Engineer: The target is an HPr family phosphocarrier protein from a Planctomycetota bacterium, and the starting design is an antibody Fv.

Target sequence: MEVERTVTVSNKYGLHARASTVLVKTATQYESDVRLGREGGDDFVDAKSILGIMSMGAECGANLCLKAEGADATDALDAISDLFKRKFDEE

Starting design: VH: QVQLVQSGAELKKPGSSVKVSCKASGYNLKFSIINWVKQAPGQGLEWIGRIDFRNGDTHYNQDFKDKATLTVDKSTNTAYMELSSLRSEDTAVYYCARLDKLALADWGQGTLVTVSS VL: DIQMTQSPSTLSASVGDRVTITCKASENVDILLSWYQQKPGKAPKLLIYGADDLQTGVPSRFSGSGSGTDFTLTISSLQPDDFATYYCGQINLKGMTFGQGTKVEVK

Backbone model:
Amino acid sequence: MEVERTVTVSNKYGLHARASTVLVKTATQYESDVRLGREGGDDFVDAKSILGIMSMGAECGANLCLKAEGADATDALDAISDLFKRKFDEE
Amino acid sequence: QVQLVQSGAELKKPGSSVKVSCKASGYNLKFSIINWVKQAPGQGLEWIGRIDFRNGDTHYNQDFKDKATLTVDKSTNTAYMELSSLRSEDTAVYYCARLDKLALADWGQGTLVTVSS
Amino acid sequence: DIQMTQSPSTLSASVGDRVTITCKASENVDILLSWYQQKPGKAPKLLIYGADDLQTGVPSRFSGSGSGTDFTLTISSLQPDDFATYYCGQINLKGMTFGQGTKVEVK
Repeated sequence: MEVERTVTVSNKYGLHARASTVLVKTATQYESDVRLGREGGDDFVDAKSILGIMSMGAECGANLCLKAEGADATDALDAISDLFKRKFDEE
Repeated sequence: QVQLVQSGAELKKPGSSVKVSCKASGYNLKFSIINWVKQAPGQGLEWIGRIDFRNGDTHYNQDFKDKATLTVDKSTNTAYMELSSLRSEDTAVYYCARLDKLALADWGQGTLVTVSS
Repeated sequence: DIQMTQSPSTLSASVGDRVTITCKASENVDILLSWYQQKPGKAPKLLIYGADDLQTGVPSRFSGSGSGTDFTLTISSLQPDDFATYYCGQINLKGMTFGQGTKVEVK
């Protein structure tokens, strides 16, 4: 069953290399598939892949949709949503 | 565990082309990024390029942009690399590898391409 | 392009030795640095990703450290299975580059 959430990029530099790396490391702790895309868009990247996330180039202020499917999908999205709320510990 | 299976060894003449396949077993490459790596005999690893299975987007090492063409076939879950205008210096083992997390975690077994007259 | 320089190119060691291999990047690569092991006739095998994270199934005697431009792979107590060639590699949006390799061979 697929779970989804909306998050907002609120850290100053957006999903640059460091923030993207933290996101990947968090997502890979979960068995579920996790995908990331722009809100309202239909193009999603693998949240467990550093290049997919960095290529999105999501800037501060961007609204993103998280999708997860698997047994721990809710836990995965809770953890990732928390990263966005904490601004990836950058501020 | 992802297993990437590449097509078999090729013996080619100069000036011809070759197409190497890379197919995942037990895993859908739909969101995967497949990288290709060259290793000439006795040499190190040289990155050729990558292709995003999702949308077909490619990035190439500048040294290979006129040599290699990367494609995917979603219906067969297979990535391809075509090498054109083969020369003796193209003799090498060619690997496909899947990007996972921050690195190339899953590698194909390699395909030896030998170019000789 | 980012250049990756490994030291040493060849290293002679005995079982039980502590082995240290270094990798220097020509530009800041943050922690997007990985280490691979390759044995003759085999594909490379990922050991370390993210500079210091151990890939699943890799023995704990392998460790990585560093960030930015200077990185180290350490084998705390060399085993017979560890005689191989080791490569560092970096990844960014433009592509990947690998170090030239370090061959660890029997003393």

How does the antibody sit on the target?

Analyst: The structures, and every verdict on whether a change helps, hurts or leaves binding alone, are computed rather than measured. H: and L: mark the antibody's heavy and light chains, target residues have no prefix, and numbering is sequential along each chain.

The site centres on the target's Ile50 and Leu51. H:Ile33, H:Arg50, H:Leu99 and L:Ile91 surround Leu51, while H:Leu102 and L:Leu32 meet Ile50. The backbone of H:Lys101, in CDR-H3, hydrogen bonds to the backbones of Lys48 and Ile50.

Along a neighbouring helix, H:Lys101 rests on Thr28, H:Leu102 on Thr21 and Val24, and L:Ile31 on Thr21. L:Asp53 forms a salt bridge with Lys25. Elsewhere, H:Arg54 pairs with Asp43 and bonds to the Phe44 backbone, H:Phe31 lies against Arg35, and L:Leu93 covers Met54 and Ser55.

This design is our first reference, the running best on which each variant is built and against which it is judged.

Engineer: Does L:D30Y weaken the interaction between the binder and the target?

Analyst: Yes, the predicted interaction weakens, so the reference stays. The CDR-L1 aspartate only grazes Arg18, whereas the tyrosine packs against Ala17. That packing may not repay the loss of a negative charge near the arginine.

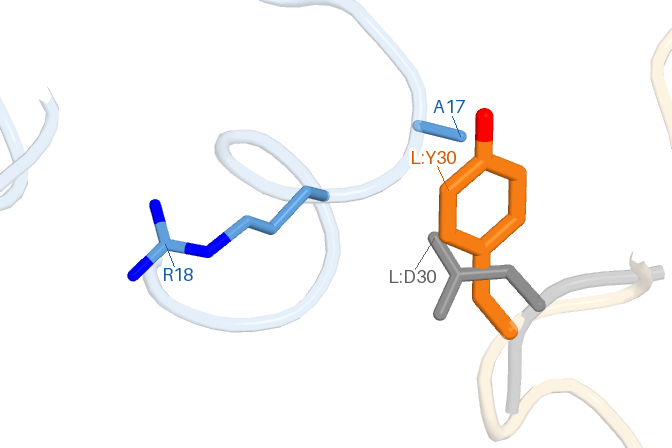
L:D30Y is shown with the old side chain in gray, the new one in orange, and target residues Ala17 and Arg18 in blue. Only one of the repeated predictions is pictured each time, with dashes for its possible hydrogen bonds; a bond that most other predictions lack is treated as absent in the text.

Engineer: Does H:D100G strengthen the binder's hold on the target?

Analyst: No, predicted binding gets weaker, and the change is dropped. The aspartate brushes Lys48, and glycine has no stable contact. The light chain gains packing on Ala17 and Leu51, but H:Phe31 leaves Arg35, H:Ile33 leaves Leu51, and the H:Arg54 salt bridge to Asp43 breaks. Glycine may loosen CDR-H3 enough to shift the whole fit.

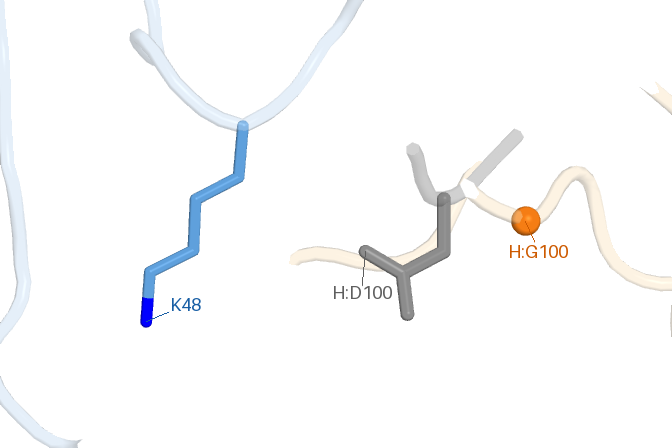
H:D100G is shown beside the target's Lys48.

Engineer: How does L:L32F alter the way the binder recognises the target?

Analyst: Predicted recognition worsens sharply, so leucine stays. This CDR-L1 residue sits against Ile50, and the phenylalanine variant cannot be placed reliably. A rigid ring may be too large here, though there are no dependable new contacts to confirm it.

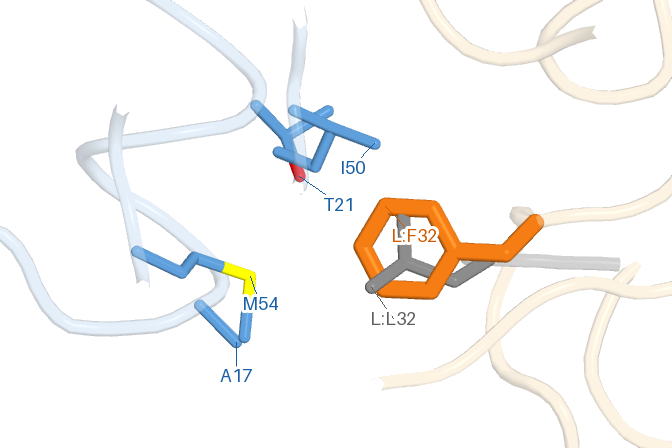
L:L32F is shown with the target's Ala17, Thr21, Ile50 and Met54.

Engineer: Is the H:R50E + H:R54Y + H:K101L variant a stronger or weaker binder than the reference?

Analyst: Much weaker, by prediction, and it is set aside. In the reference, the CDR-H2 arginines supply packing on Leu51 and the bridge to Asp43, while H:Lys101 touches Thr28 and pairs with the target backbone. The variant has no trustworthy pose. Removing three positive charges and adding a negative one could suit the region around Asp43 poorly, but no single change can be blamed.

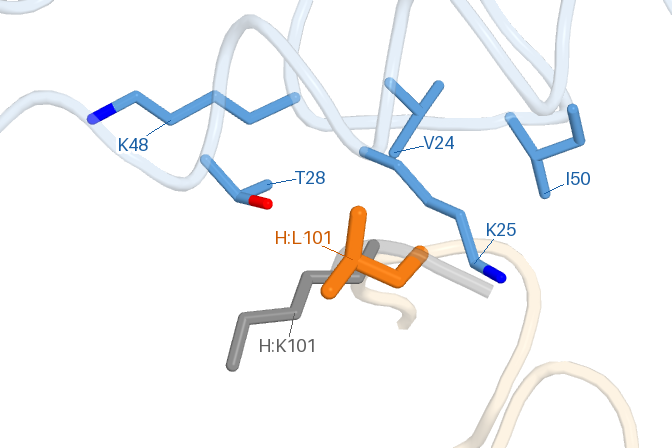
H:K101L is shown with the variant laid onto the earlier design's pose, near the target's Val24, Lys25, Thr28, Lys48 and Ile50.

Engineer: Does L:I91L favour or disfavour binding?

Analyst: Neither, as computed binding is about the same, and the reference keeps isoleucine. Both isomers pack against Leu51 from CDR-L3, which suggests some tolerance in the shape of this hydrophobic contact.

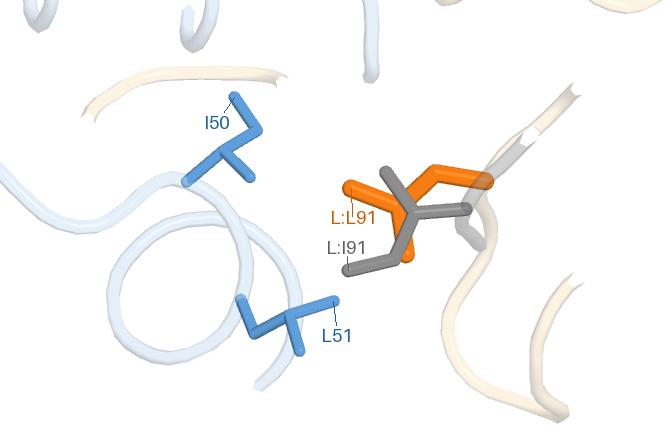
L:I91L is shown beside the target's Ile50 and Leu51.

Engineer: Does L:D53A weaken the interaction?

Analyst: Yes, the modelled interaction weakens greatly, so aspartate is retained. Alanine gives up the salt bridge from CDR-L2 to Lys25 and makes no lasting contact in its place. That charge pair appears to be an important anchor.

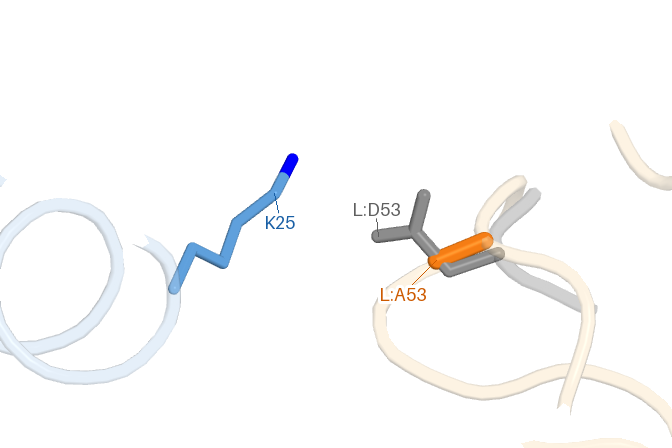
L:D53A is shown beside the target's Lys25.

Engineer: Does L:L32W strengthen the hold on the target?

Analyst: No, binding is expected to be far weaker, and the reference stands. Leucine's packing on Ile50 gives way to a complex with no reliable arrangement. Since phenylalanine fares similarly, the likely lesson is that this position lacks room for an aromatic ring.

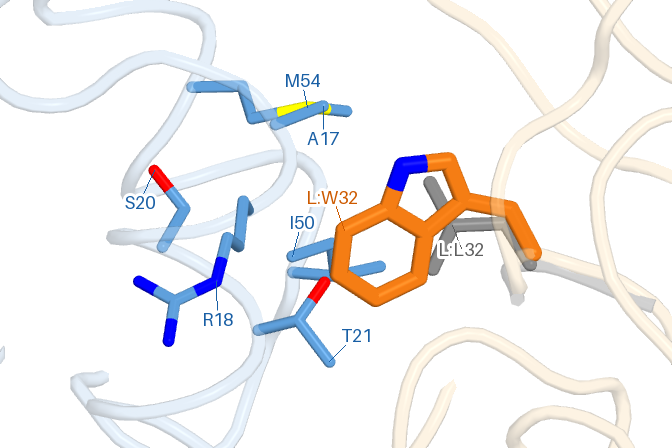
L:L32W is shown laid onto the earlier design's pose, with the target's Ala17, Arg18, Ser20, Thr21, Ile50 and Met54.

Engineer: How does H:I33Y alter recognition?

Analyst: Predicted recognition improves, and this variant becomes the reference. The CDR-H1 isoleucine touches Leu51, and tyrosine keeps that contact while extending over Gly52. Glycine has no side chain, so a flat ring can approach the helix closely there. That may explain the gain in this setting, even though L:Leu32 loses touch with Ile50.

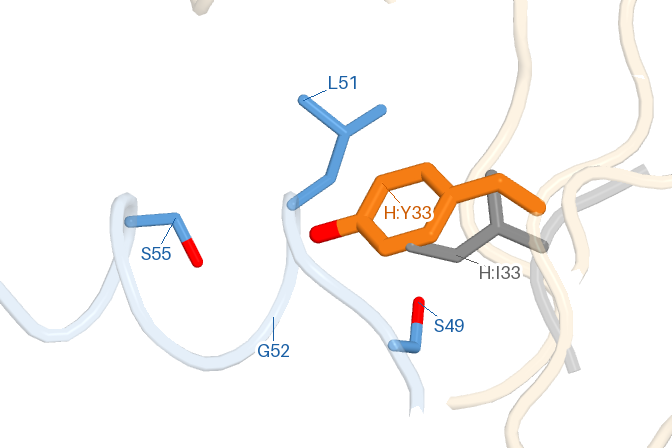
H:I33Y is shown with the target's Ser49, Leu51, Gly52 and Ser55.

Engineer: Is the H:K101Y variant stronger or weaker than the reference?

Analyst: Far weaker in the prediction, so lysine stays. Lysine rests on Thr28, with backbone bonds to Lys48 and Ile50. Tyrosine lies on Val24 and Lys25 instead, and keeps only the Ile50 bond. The ring seems to disturb how the loop sits, although that need not be the cause of the loss.

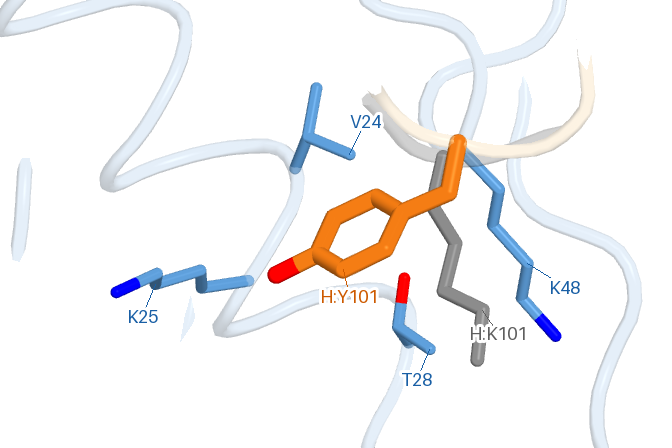
H:K101Y is shown with the target's Val24, Lys25, Thr28 and Lys48.

Engineer: Does H:L99N + H:D100Y + L:D30Y favour or disfavour binding?

Analyst: It favours predicted binding, and all three changes enter the reference. Where H:Leu99 simply packs on Leu51, asparagine does so while hydrogen bonding to Ser49 and the Leu51 backbone. H:Tyr100 lies against Lys48, which the aspartate scarcely reached. L:Tyr30 replaces a glancing touch on Arg18 with packing across Ala17, Arg18 and Thr21. In addition, H:Phe31 reaches Phe44, H:Leu102 reaches Lys25, and L:Leu32 regains Ile50.

Plausibly, the amide satisfies polar groups beside the hydrophobic patch while the rings cover the long hydrocarbon stems of lysine and arginine. The credit belongs to the set, though. L:D30Y alone is unfavourable in the starting design, so it may either depend on its surroundings or be carried by the other changes.

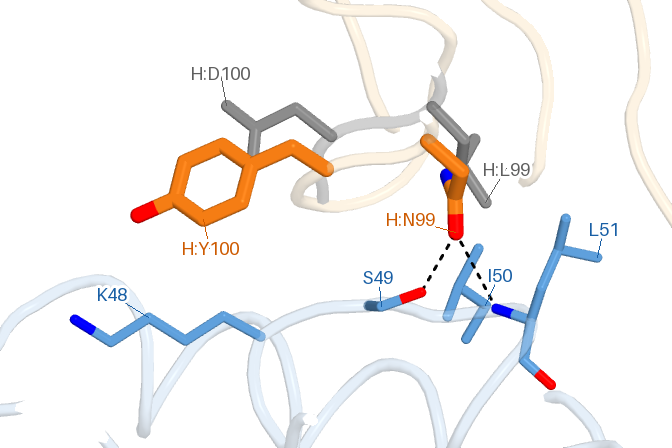
H:L99N + H:D100Y is shown with the target's Lys48, Ser49, Ile50 and Leu51.

Engineer: Does H:Y27W + H:Y100F + L:I91V weaken the interaction?

Analyst: Yes, the computed interaction weakens, and none of these is kept. H:Tyr27 skims Asp46, while tryptophan finds no steady partner. H:Phe100 preserves the packing on Lys48. L:Ile91 touches both Ile50 and Leu51 in this reference, but the shorter valine reaches only Leu51. H:Asn99 also loses its bond to the Leu51 backbone. A looser centre could be responsible, but the changes are not separated.

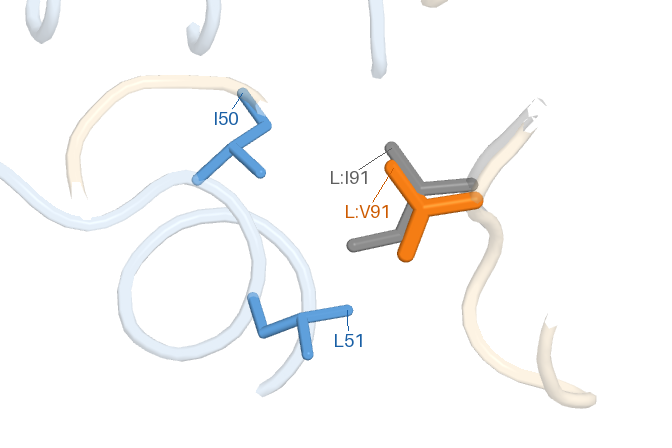
L:I91V is shown beside the target's Ile50 and Leu51.

Engineer: Does H:R50D strengthen the binder's hold?

Analyst: No, predicted binding falls steeply, and arginine remains. Its long side chain packs against Leu51, which aspartate hardly reaches. The cost probably combines lost packing with a carboxylate placed beside a hydrophobic residue.

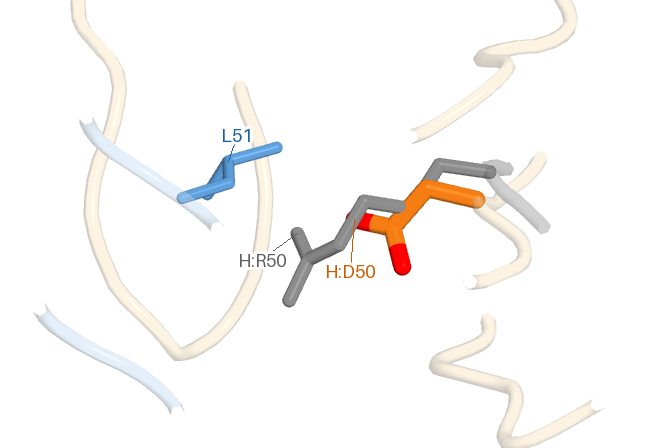
H:R50D is shown beside the target's Leu51.

Engineer: How does H:L102Y alter recognition?

Analyst: Modelled recognition becomes much worse, so the change is discarded. Leucine nestles among Thr21, Val24, Lys25 and Ile50. Tyrosine keeps most of that packing and adds hydrogen bonds to the Thr21 and Lys25 backbones. However, H:Phe31 leaves Phe44, H:Tyr33 loses a hydrogen bond it has to Ser55, and H:Asn99 loses its bond to Ser49. The larger residue seems to gain local contacts at the expense of the wider fit.

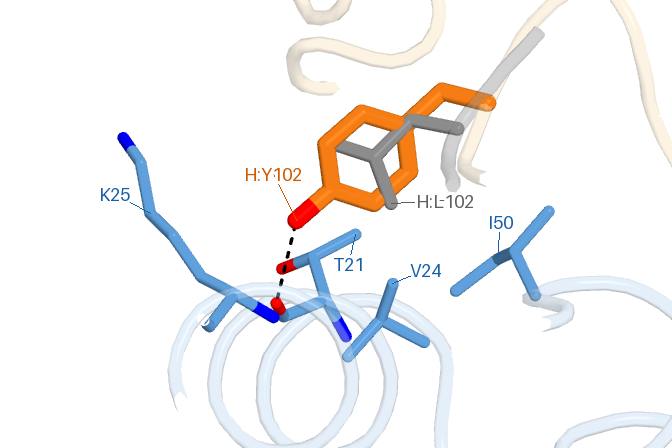
H:L102Y is shown with the target's Thr21, Val24, Lys25 and Ile50.

Engineer: On the current reference, does H:K101Y give a stronger or weaker binder?

Analyst: A far weaker one is predicted, and lysine is kept. This time tyrosine preserves the Thr28 contact and the backbone bonds to Lys48 and Ile50, so losing those cannot explain both results. The losses lie elsewhere: H:Phe31 on Phe44, L:Tyr30 on Thr21, and the bond from H:Asn99 to the Leu51 backbone. Lysine's flexibility or charge may matter, but its own contacts do not settle why.

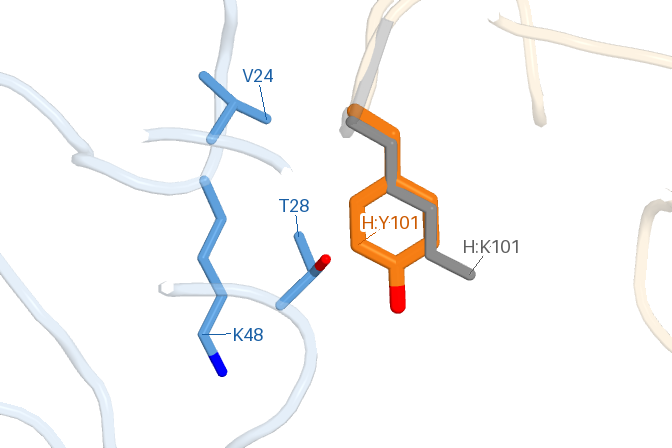
H:K101Y is shown with the target's Val24, Thr28 and Lys48.

Engineer: Does H:Y33I favour or disfavour binding?

Analyst: It favours binding in the prediction and becomes the reference. Tyrosine packs on Leu51 and Gly52 and bonds to Ser55, whereas the restored isoleucine touches only Leu51. L:Leu32 also leaves Ile50, but H:Asn99 gains a hydrogen bond to the Ile50 backbone. Tyrosine is preferred before H:L99N + H:D100Y + L:D30Y and isoleucine afterwards, perhaps because the smaller residue lets the asparagine settle more closely.

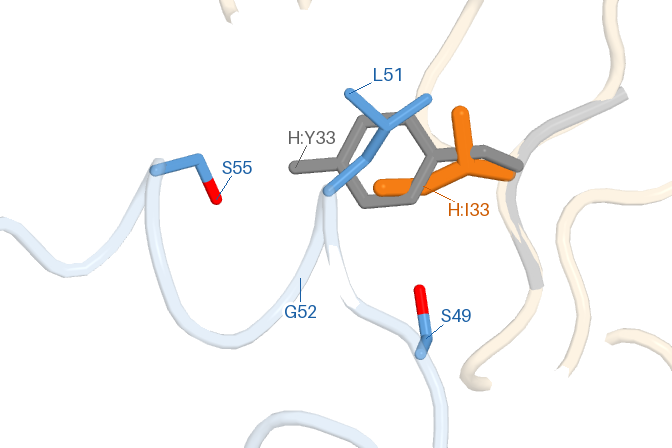
H:Y33I is shown with the target's Ser49, Leu51, Gly52 and Ser55.

Engineer: Which design is best overall?

Analyst: This last reference, which differs from the start by H:L99N + H:D100Y + L:D30Y. It is predicted to bind far better than the starting design, and its interface is modelled with confidence.

Final design: VH: QVQLVQSGAELKKPGSSVKVSCKASGYNLKFSIINWVKQAPGQGLEWIGRIDFRNGDTHYNQDFKDKATLTVDKSTNTAYMELSSLRSEDTAVYYCARNYKLALADWGQGTLVTVSS VL: DIQMTQSPSTLSASVGDRVTITCKASENVYILLSWYQQKPGKAPKLLIYGADDLQTGVPSRFSGSGSGTDFTLTISSLQPDDFATYYCGQINLKGMTFGQGTKVEVK

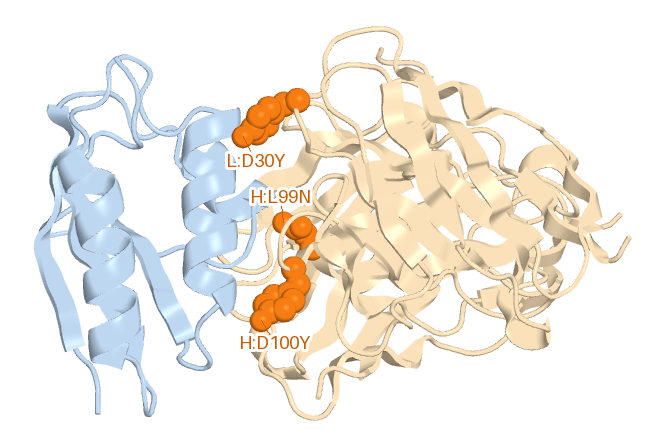
The final complex is shown with the target in pale blue, the binder in pale orange, and the side chains that differ from the start as orange spheres.

Engineer: What does this target want from a binder?

Analyst: The predictions favour close aliphatic packing around Ile50 and Leu51, supplied by H:Leu102, H:Ile33, the long side chain of H:Arg50, and L:Ile91, where leucine also serves in the starting design. Beside that patch, they favour a small amide, H:Asn99, bonding to Ser49 and the nearby backbone, together with the rings of H:Tyr100 on Lys48 and L:Tyr30 on Arg18 and Thr21. Those three are supported as a set.

They also favour keeping H:Lys101 with its backbone pairing and the acidic L:Asp53 opposite Lys25. The basic H:Arg54 stays opposite Asp43, though it is never changed alone.

They argue against aromatic rings in place of L:Leu32, H:Lys101 or H:Leu102, glycine at heavy position 100, and an acid in place of H:Arg50. The preferred size at heavy position 33 depends on the other changes, so an added contact is best judged by what happens across the rest of the interface.